Student: How does a binder grip a patch of protein where oily side chains lie among acidic ones and exposed backbone?

Tutor: It has to cover the oily groups without stranding polar ones that give up their water. Our target is UPF0102 protein B5F78_12015 from Bacteroidales, possibly just one domain of it, and the binder is a nanobody. All structures and binding effects here are predictions and could be mistaken.

Student: These are the sequences, numbered straight along each chain rather than by an antibody scheme.

Target: MAEHNDLGKEGEDEAVRYLTEKGYCILHRNWRRGRNELDIIATKDGQLVFVEVKTRRNETYGHAEDAVNDRKIRTLVSLADSYIKKFELDLPARFDVITVIGEKPPFHIEHIENAFLPPIW

Starting nanobody: QVQLVESGGGLVQTGGSLRLSCAASGRTSGILAMGWFRQAPGKEREFVSSINLINERTFYANSVKGRFTISRDNAKNTVYLQMNSLKAEDTAVYYCAAARFLDSDMSPPDSYDYWGQGTQVTVSS

In silico complex, binder last:
């Protein structure tokens, strides 16, 4: 079975399910500009929430592996700015990270709200 | 402020069709969803349909699914409600509503910040 090849997609689907159950309104998934994309874009409590999804097979990982590096942060902030401008949004924004752990259901979810701050808009 | 103006209501025979329009004006850049509600005499205002203005996802009350279609004009802040196969039970004042915030369930009236004055739809046999 090639479950490993589909783990990222299953993880993202699970992140969407988790967010929906928590009352988030999902606006877009995999929103692209060029070769870069925003994984999940949602709203909650009057905030615009950009969510980066990470998928892992098991819990034997370090927190450093869950971190979003500075280059990735700049890319995500640039994409978020493009999204905000395209849809003319006037909401405070935040960036979250969801780590989905497991090879098959049930998955374990770790959700870090405000995982990083945009440097400059 | 946002002003909503409905149009397209009127008298129609059972089985007929009507198209309602709702034009939004004013500070519309903050509007994330629009919807239609209706109220018959002596009844509470009930959800009919909504559209998310960001991802264009639509929702319908069970009583109108397959008969009513909500849509929007890409060039303007106008939404439409195409009502087909009308029944006597569809007789009501129809209200357009707009929301500054999105919830996962936009059927409660309390989710909406702005309301139009309403347009009468009367379905007769």
């Amino acid at each position: 079975m090639a479950e490993h090849n589909d783990l990222g997609k299953e993880g993202e689907d699970e992140a969407v399910r988790y967010l929906t159950e928590k009352g988030y309104c999902i606006l877009h998934r995999n929103w692209r500009r060029g070769r870069n994309e925003l994984d999940i874009i949602a709203t909650k409590d009057g905030q615009l929430v950009f969510v980066e999804v990470k998928t892992r097979r098991n819990e034997t990982y370090g927190h450093a592996e869950d971190a979003v590096n500075d280059r990735k942060i700049r890319t995500l902030v640039s994409l978020a700015d493009s999204y905000i401008k395209k849809f003319e949004l006037d909401l405070p924004a935040r960036f979250d990270v969801i780590t989905v752990i497991g090879e098959k259901p049930p998955f374990h979810i770790e959700h870090i709200e405000n995982a990083f701050l945009p440097p400059i808009w | 402020q946002v002003q909503l103006v409905e149009s397209g209501g009127g008298l129609v025979q059972t089985g007929g069709s009507l198209r309602l329009s709702c034009a939004a004006s004013g500070r519309t850049s903050g509007i994330l969803a629009m919807g239609w509600f209706r109220q018959a005499p002596g009844k509470e205002r009930e959800f009919v349909s909504s559209i998310n203005l960001i991802n264009e996802r639509t929702f319908y009350a069970n009583s109108v699914k397959g008969r009513f279609t909500i849509s929007r004009d890409n060039a303007k802040n106008t939404v439409y409600l195409q009502m087909n196969s009308l029944k006597a039970e569809d007789t009501a004042v129809y209200y357009c509503a707009a929301a500054r915030f999105l919830d996962s369930d936009m059927s409660p009236p309390d989710s909406y910040d702005y309301w139009g004055q309403g347009t009468q739809v009367t379905v007769s046999s």

Each step is compared with the reference, the best design so far. Can you help me understand how F101L, in the binder's CDR3 loop, affects recognition?

Tutor: The starting design has no reliable pose, so Phe101 has no contacts to describe. Predicted recognition improves, and F101L is kept. A pose emerges in which Leu101 just grazes target Gly46. So little contact hardly explains the gain; perhaps the smaller side chain lets the loop settle.

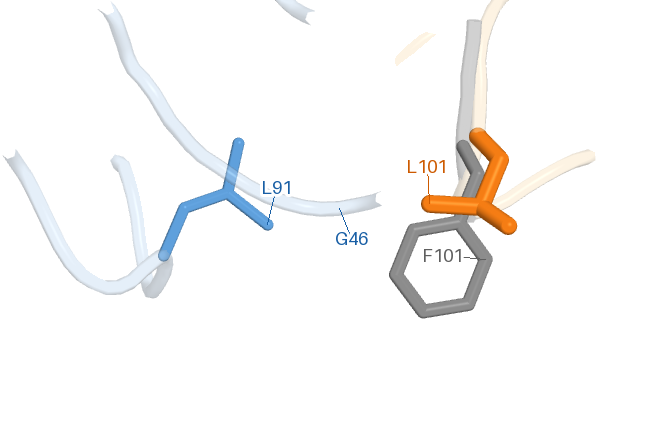
F101L near target Gly46 and Leu91, with the old side chain gray, the new one orange and target residues blue. Throughout, dashed lines are the polar contacts of just the one model drawn; the text counts only contacts that most of the models share.

Student: Rank I54T, in CDR2, against this reference: which binds more strongly?

Tutor: Ile54 rests against target Leu27, Phe87 and Leu89. The reference is predicted to bind far more strongly, and the variant has no dependable pose. Threonine keeps the branched shape but is smaller and brings a hydroxyl, probably unwelcome in that oily cluster.

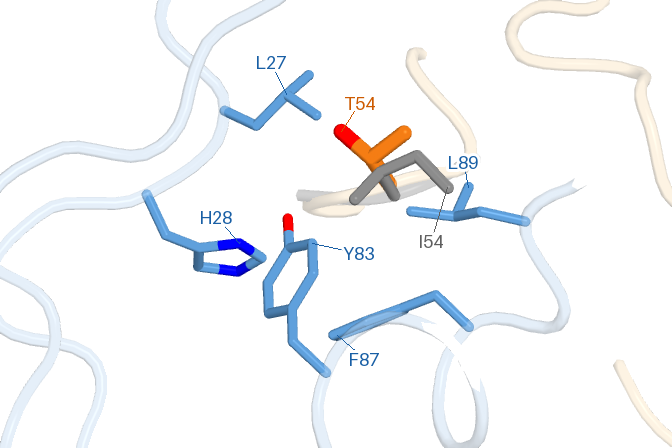
I54T with target Leu27, Phe87 and Leu89.

Student: Claim: L32V, in CDR1, and the reference bind about equally. True or false?

Tutor: Leu32 only brushes target Leu89 and Leu91. False; the variant is predicted to bind much worse, with no clear placement. Such light contacts don't account for that, though leucine may also support the loop's shape.

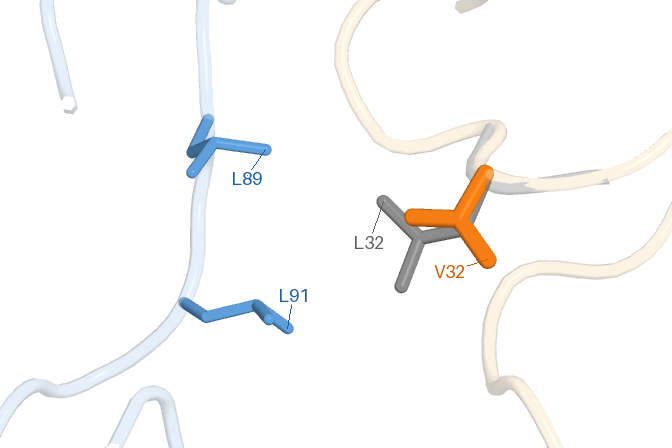
L32V beside target Leu89 and Leu91.

Student: Does I54L bind more tightly than the reference?

Tutor: This again replaces the isoleucine lying on target Leu27, Phe87 and Leu89. No, much less tightly in the prediction, and the pose is lost. Leucine has the same atoms but branches one carbon farther from the backbone, so shape seems to matter as well as oiliness.

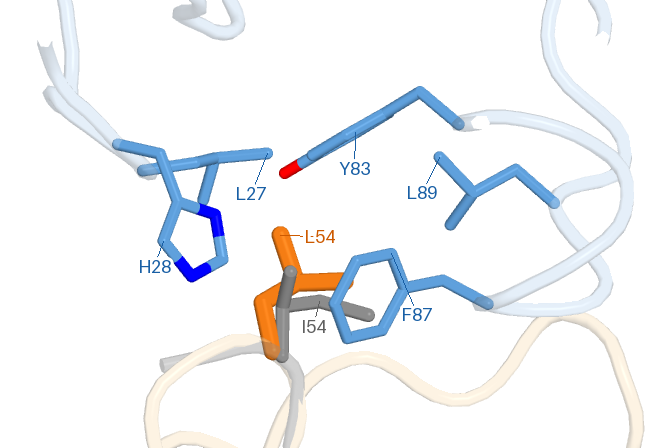
I54L with target Leu27, Phe87 and Leu89.

Student: What do S29A, N55R and L102F together do to recognition?

Tutor: Ser29 grazes target Glu88, Asn55 lies against target Leu27 and hydrogen-bonds to its backbone, and Leu102 packs against target Cys25. Predicted recognition suffers badly, leaving no trustworthy pose. Losing the asparagine's hydrogen bond is a plausible cause, but the three mutations can't be separated here.

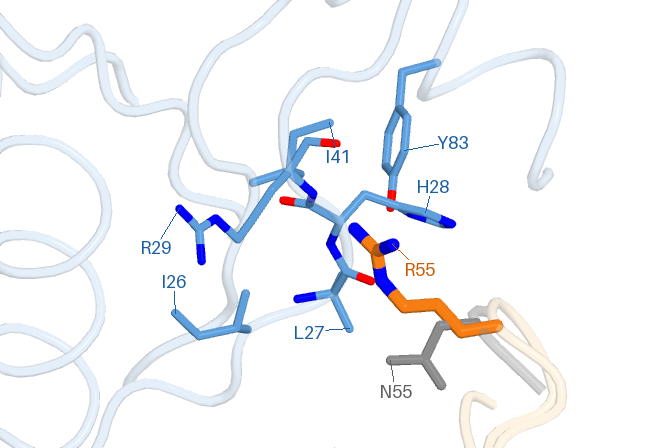
N55R near target Ile26, Leu27 and His28.

Student: Which ranks higher, L101W or the reference?

Tutor: Leu101 has just its faint contact with target Gly46. The reference is predicted to be much stronger. Tryptophan, like the original phenylalanine, yields no convincing pose, suggesting that aromatic bulk fits poorly here.

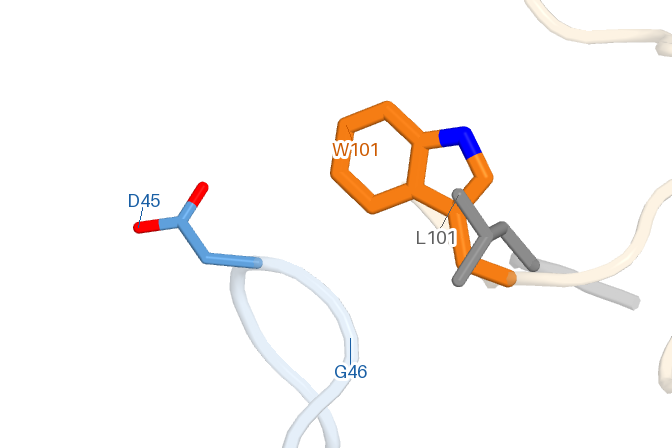
L101W beside target Asp45 and Gly46.

Student: True or false: a variant with S29R, R57N and D103R binds about as well as the reference.

Tutor: Ser29 skims target Glu88, Arg57 has no lasting contact, and Asp103 skims target Cys25. False; the variant is predicted to bind far better, and all three mutations carry forward. Arg29 hydrogen-bonds to the backbone of target Leu89, while Asn57 makes no steady contact and Arg103 still only skims Cys25. The new bond may help, as may positive charge near target Glu88 and Asp90, but no single mutation can take the credit.

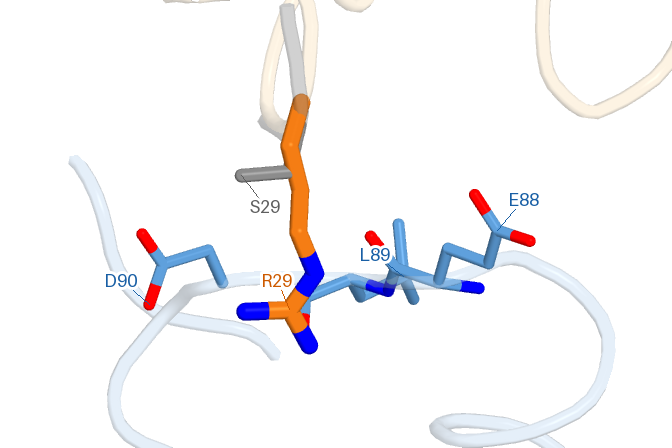
S29R with target Glu88, Leu89 and Asp90.

Student: Does I54K bind more tightly than this new reference?

Tutor: Ile54 still sits on target Leu27, Phe87 and Leu89. No, it is expected to bind far less tightly, and no firm pose remains. Burying lysine's charge among those hydrophobic side chains would probably be costly.

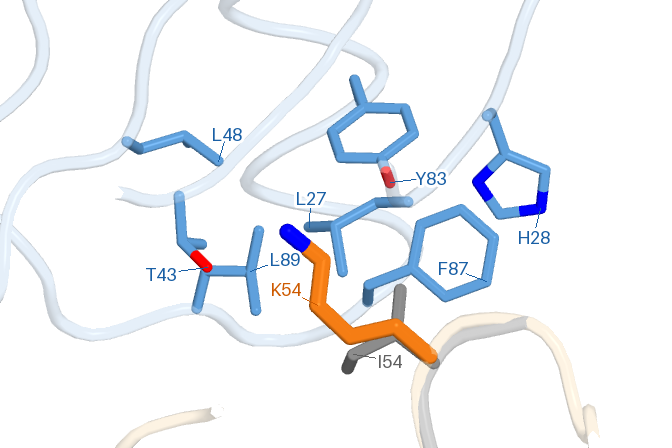
I54K with target Leu27, Phe87 and Leu89.

Student: I wonder how R29S, I54V and P109E jointly affect recognition.

Tutor: Arg29 bonds to the backbone of target Leu89, Ile54 covers the hydrophobic cluster, and Pro109, in CDR3, has no steady contact. Modelled recognition suffers greatly, with no reliable pose. Removing the arginine's bond could be responsible, but so could trimming position 54 or losing a proline that stiffens the loop.

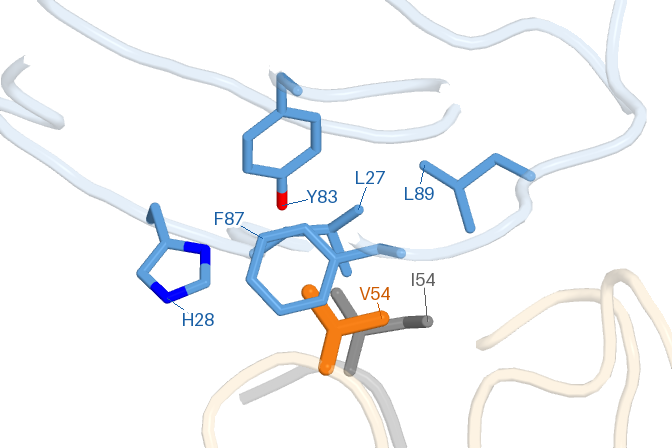
I54V near target Leu27, Phe87 and Leu89.

Student: Rank N55E against the reference.

Tutor: Asn55 now hydrogen-bonds to the backbone of both target Ile26 and Leu27, and leans on Leu27. The reference is predicted to win by a wide margin; the variant has no settled position. Asparagine can both donate and accept hydrogen bonds, whereas glutamate is longer, charged and only accepts, so it probably can't pair with that strand in the same way.

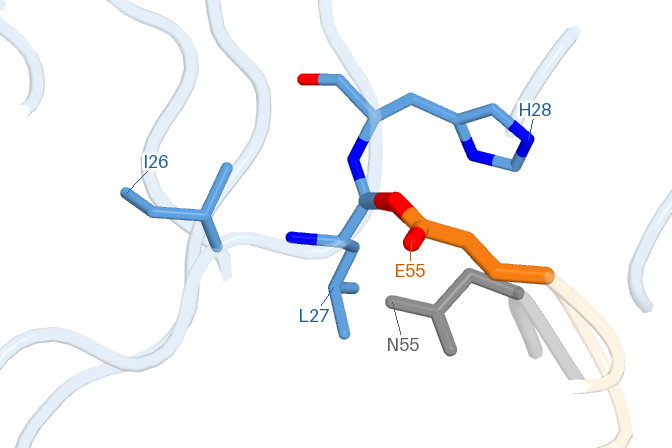
N55E beside target Ile26, Leu27 and His28.

Student: Claim: I54V alone binds about as well as the reference. Is that true?

Tutor: Ile54 touches target Leu27, Phe87 and Leu89. True, the predictions are about equal, and the reference stays. Val54 keeps Leu27 and Phe87 but not Leu89, while binder Asn55 gains contact with target His28. Valine is hydrophobic and, like isoleucine, branches at its first side-chain carbon, which may be what this spot needs. The earlier triple's loss therefore probably involves R29S or P109E.

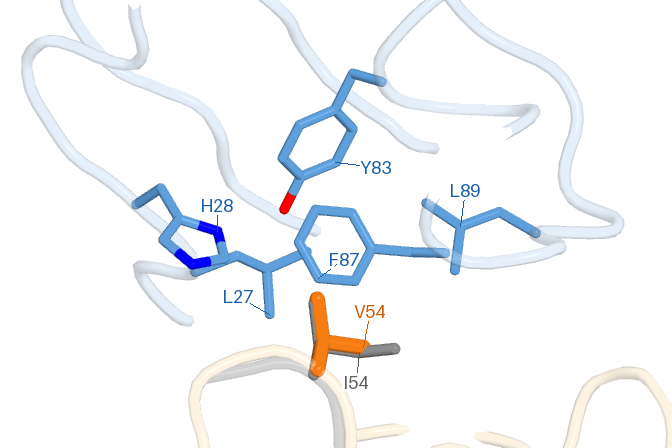
I54V with target Leu27, His28, Phe87 and Leu89.

Student: Do G30E, I54R and R103L together give tighter binding?

Tutor: Gly30 lightly touches target Glu88, Ile54 occupies the oily cluster, and Arg103 lightly touches target Cys25. No, predicted binding is far weaker, without a credible pose. Glutamate might repel Glu88, and arginine would bring charge into the cluster, though neither effect is isolated.

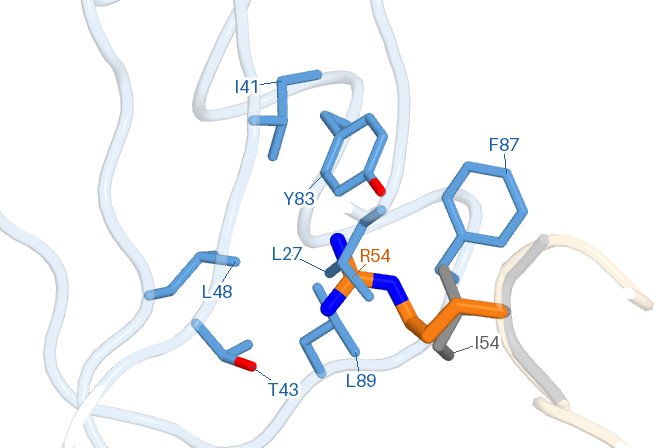
I54R among target Leu27, Phe87 and Leu89.

Student: Help me understand the effect of L102F by itself on recognition.

Tutor: Leu102 rests on target Cys25. Predicted recognition suffers, though less severely than in the triple containing this mutation. The pose survives, and Phe102 also rests on Cys25. The contacts don't explain the drop; a flat ring may simply fit less comfortably.

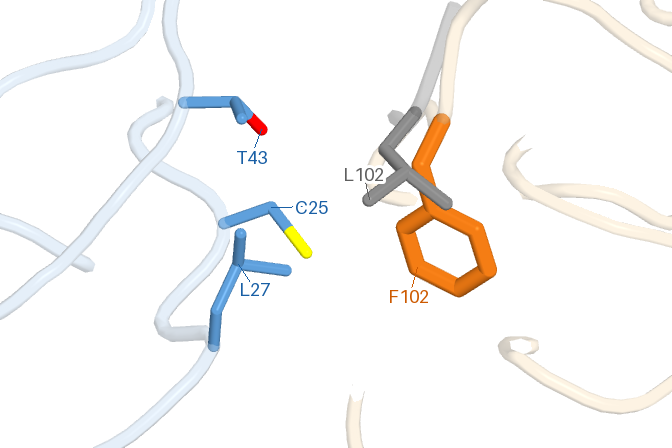
L102F with target Cys25, Leu27 and Thr43.

Student: Which binds more strongly, I31L or the reference?

Tutor: Ile31, in CDR1, makes no lasting contact with the target. The variant appears stronger in the prediction and becomes the reference. Leu31 makes no lasting contact either, so any benefit is presumably indirect, perhaps through the shape of the loop carrying Arg29.

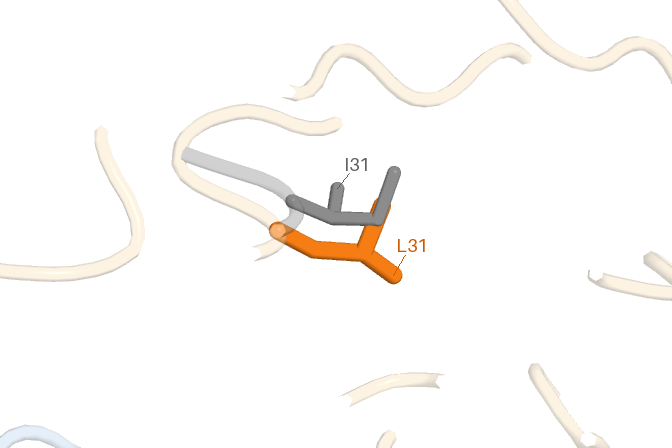
I31L, with no target residue close enough to be drawn.

Student: True or false: N52M, I54D and L102M together leave binding about the same.

Tutor: Asn52 brushes target Leu27, Ile54 lies on target Leu27, Phe87 and Leu89, and Leu102 meets target Cys25. False; computed binding is much worse, and the pose becomes uncertain. Aspartate in a hydrophobic cluster is the obvious suspect, but either methionine could contribute.

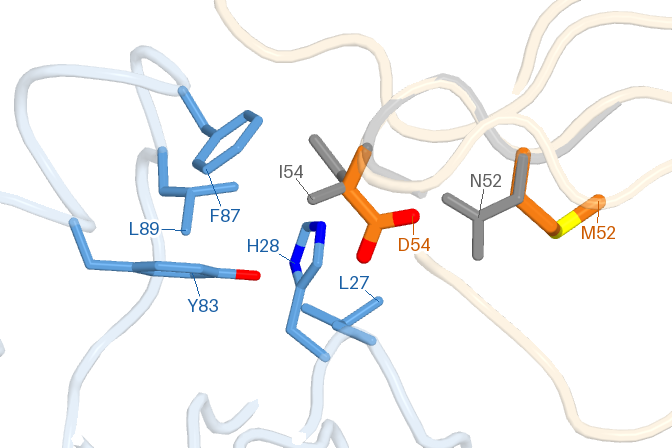
I54D and N52M near target Leu27, Phe87 and Leu89.

Student: With Leu31 in place, does I54V bind more tightly than the reference?

Tutor: Ile54 has the same three hydrophobic partners. No, it is predicted to bind about as tightly, so isoleucine stays. Val54 again holds target Leu27 and Phe87 without Leu89, suggesting that this position can spare the third contact.

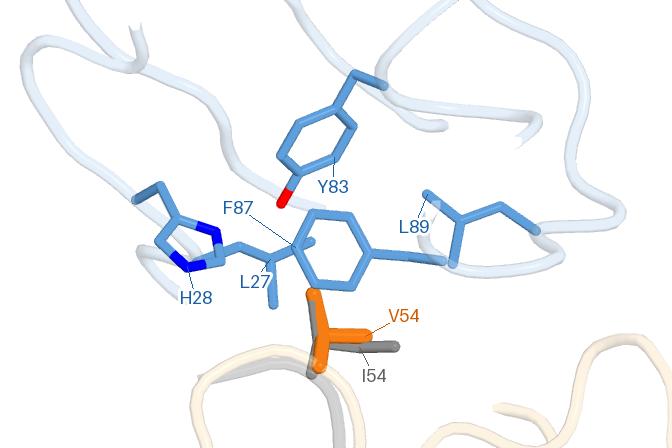
I54V beside target Leu27, Phe87 and Leu89.

Student: How does recognition respond to N55F, R103I and S104I?

Tutor: Asn55 bonds to the backbone of target Ile26 and Leu27 and packs against Leu27, while Arg103 and Ser104 graze target Cys25. Predicted recognition suffers heavily, and no dependable pose is left. Phenylalanine's side chain cannot replace those hydrogen bonds, a likely cost, although the isoleucines may share the blame.

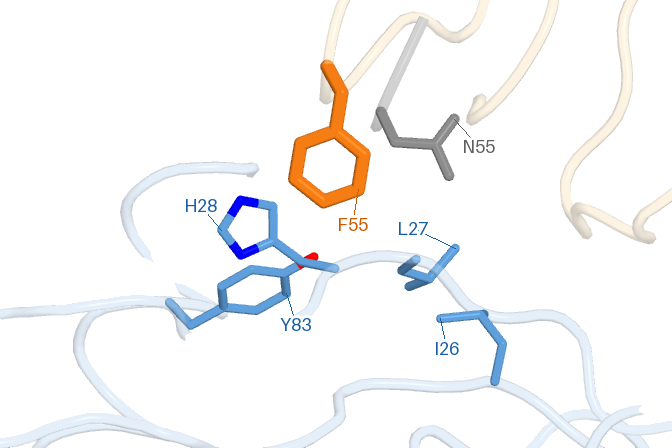
N55F with target Ile26, Leu27 and His28.

Student: Rank I54L against the present reference.

Tutor: Ile54 remains against target Leu27, Phe87 and Leu89. The reference is predicted to bind far more strongly, and leucine again gives no reliable pose. Since the smaller valine is tolerated, the position of the branch seems the likeliest problem.

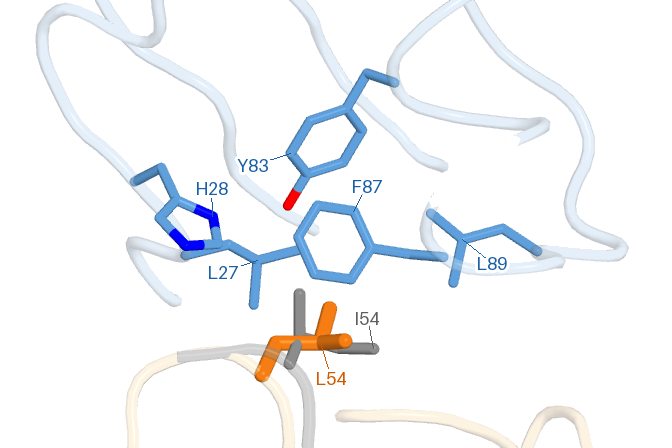
I54L beside target Leu27, Phe87 and Leu89.

Student: Which design is best overall?

Tutor: The one with S29R, I31L, R57N, F101L and D103R. It is predicted to bind far better than the start, with a confidently modelled interface.

Final nanobody: QVQLVESGGGLVQTGGSLRLSCAASGRTRGLLAMGWFRQAPGKEREFVSSINLINENTFYANSVKGRFTISRDNAKNTVYLQMNSLKAEDTAVYYCAAARLLRSDMSPPDSYDYWGQGTQVTVSS

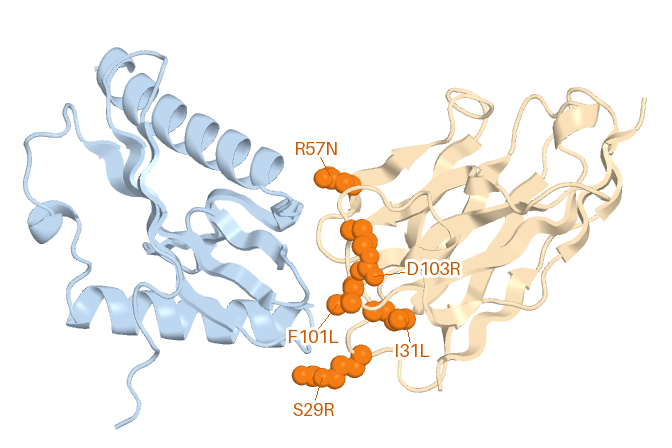
The final complex, with the target pale blue, the binder pale orange and side chains that differ from the start as orange spheres.

Student: So what does this target want from a binder?

Tutor: The predictions favor a hydrophobic contact flanked by hydrogen bonds to the target's backbone. Binder position 54 wants isoleucine or valine against target Leu27 and Phe87, with isoleucine also reaching Leu89. Asn55 supplies a short amide for the backbone of target Ile26 and Leu27. In CDR1, Arg29 packs on target Glu88 and bonds to the backbone of Leu89, while Gly30 makes a backbone-to-backbone hydrogen bond with Glu88, though neither position is varied alone. Leu102 covers target Cys25. Leucine is also favored at binder positions 31, 32 and 101, despite little or no contact.

The predictions argue against leucine or polar and charged side chains at 54, glutamate at 55, valine at 32, and aromatic rings at 101 or 102.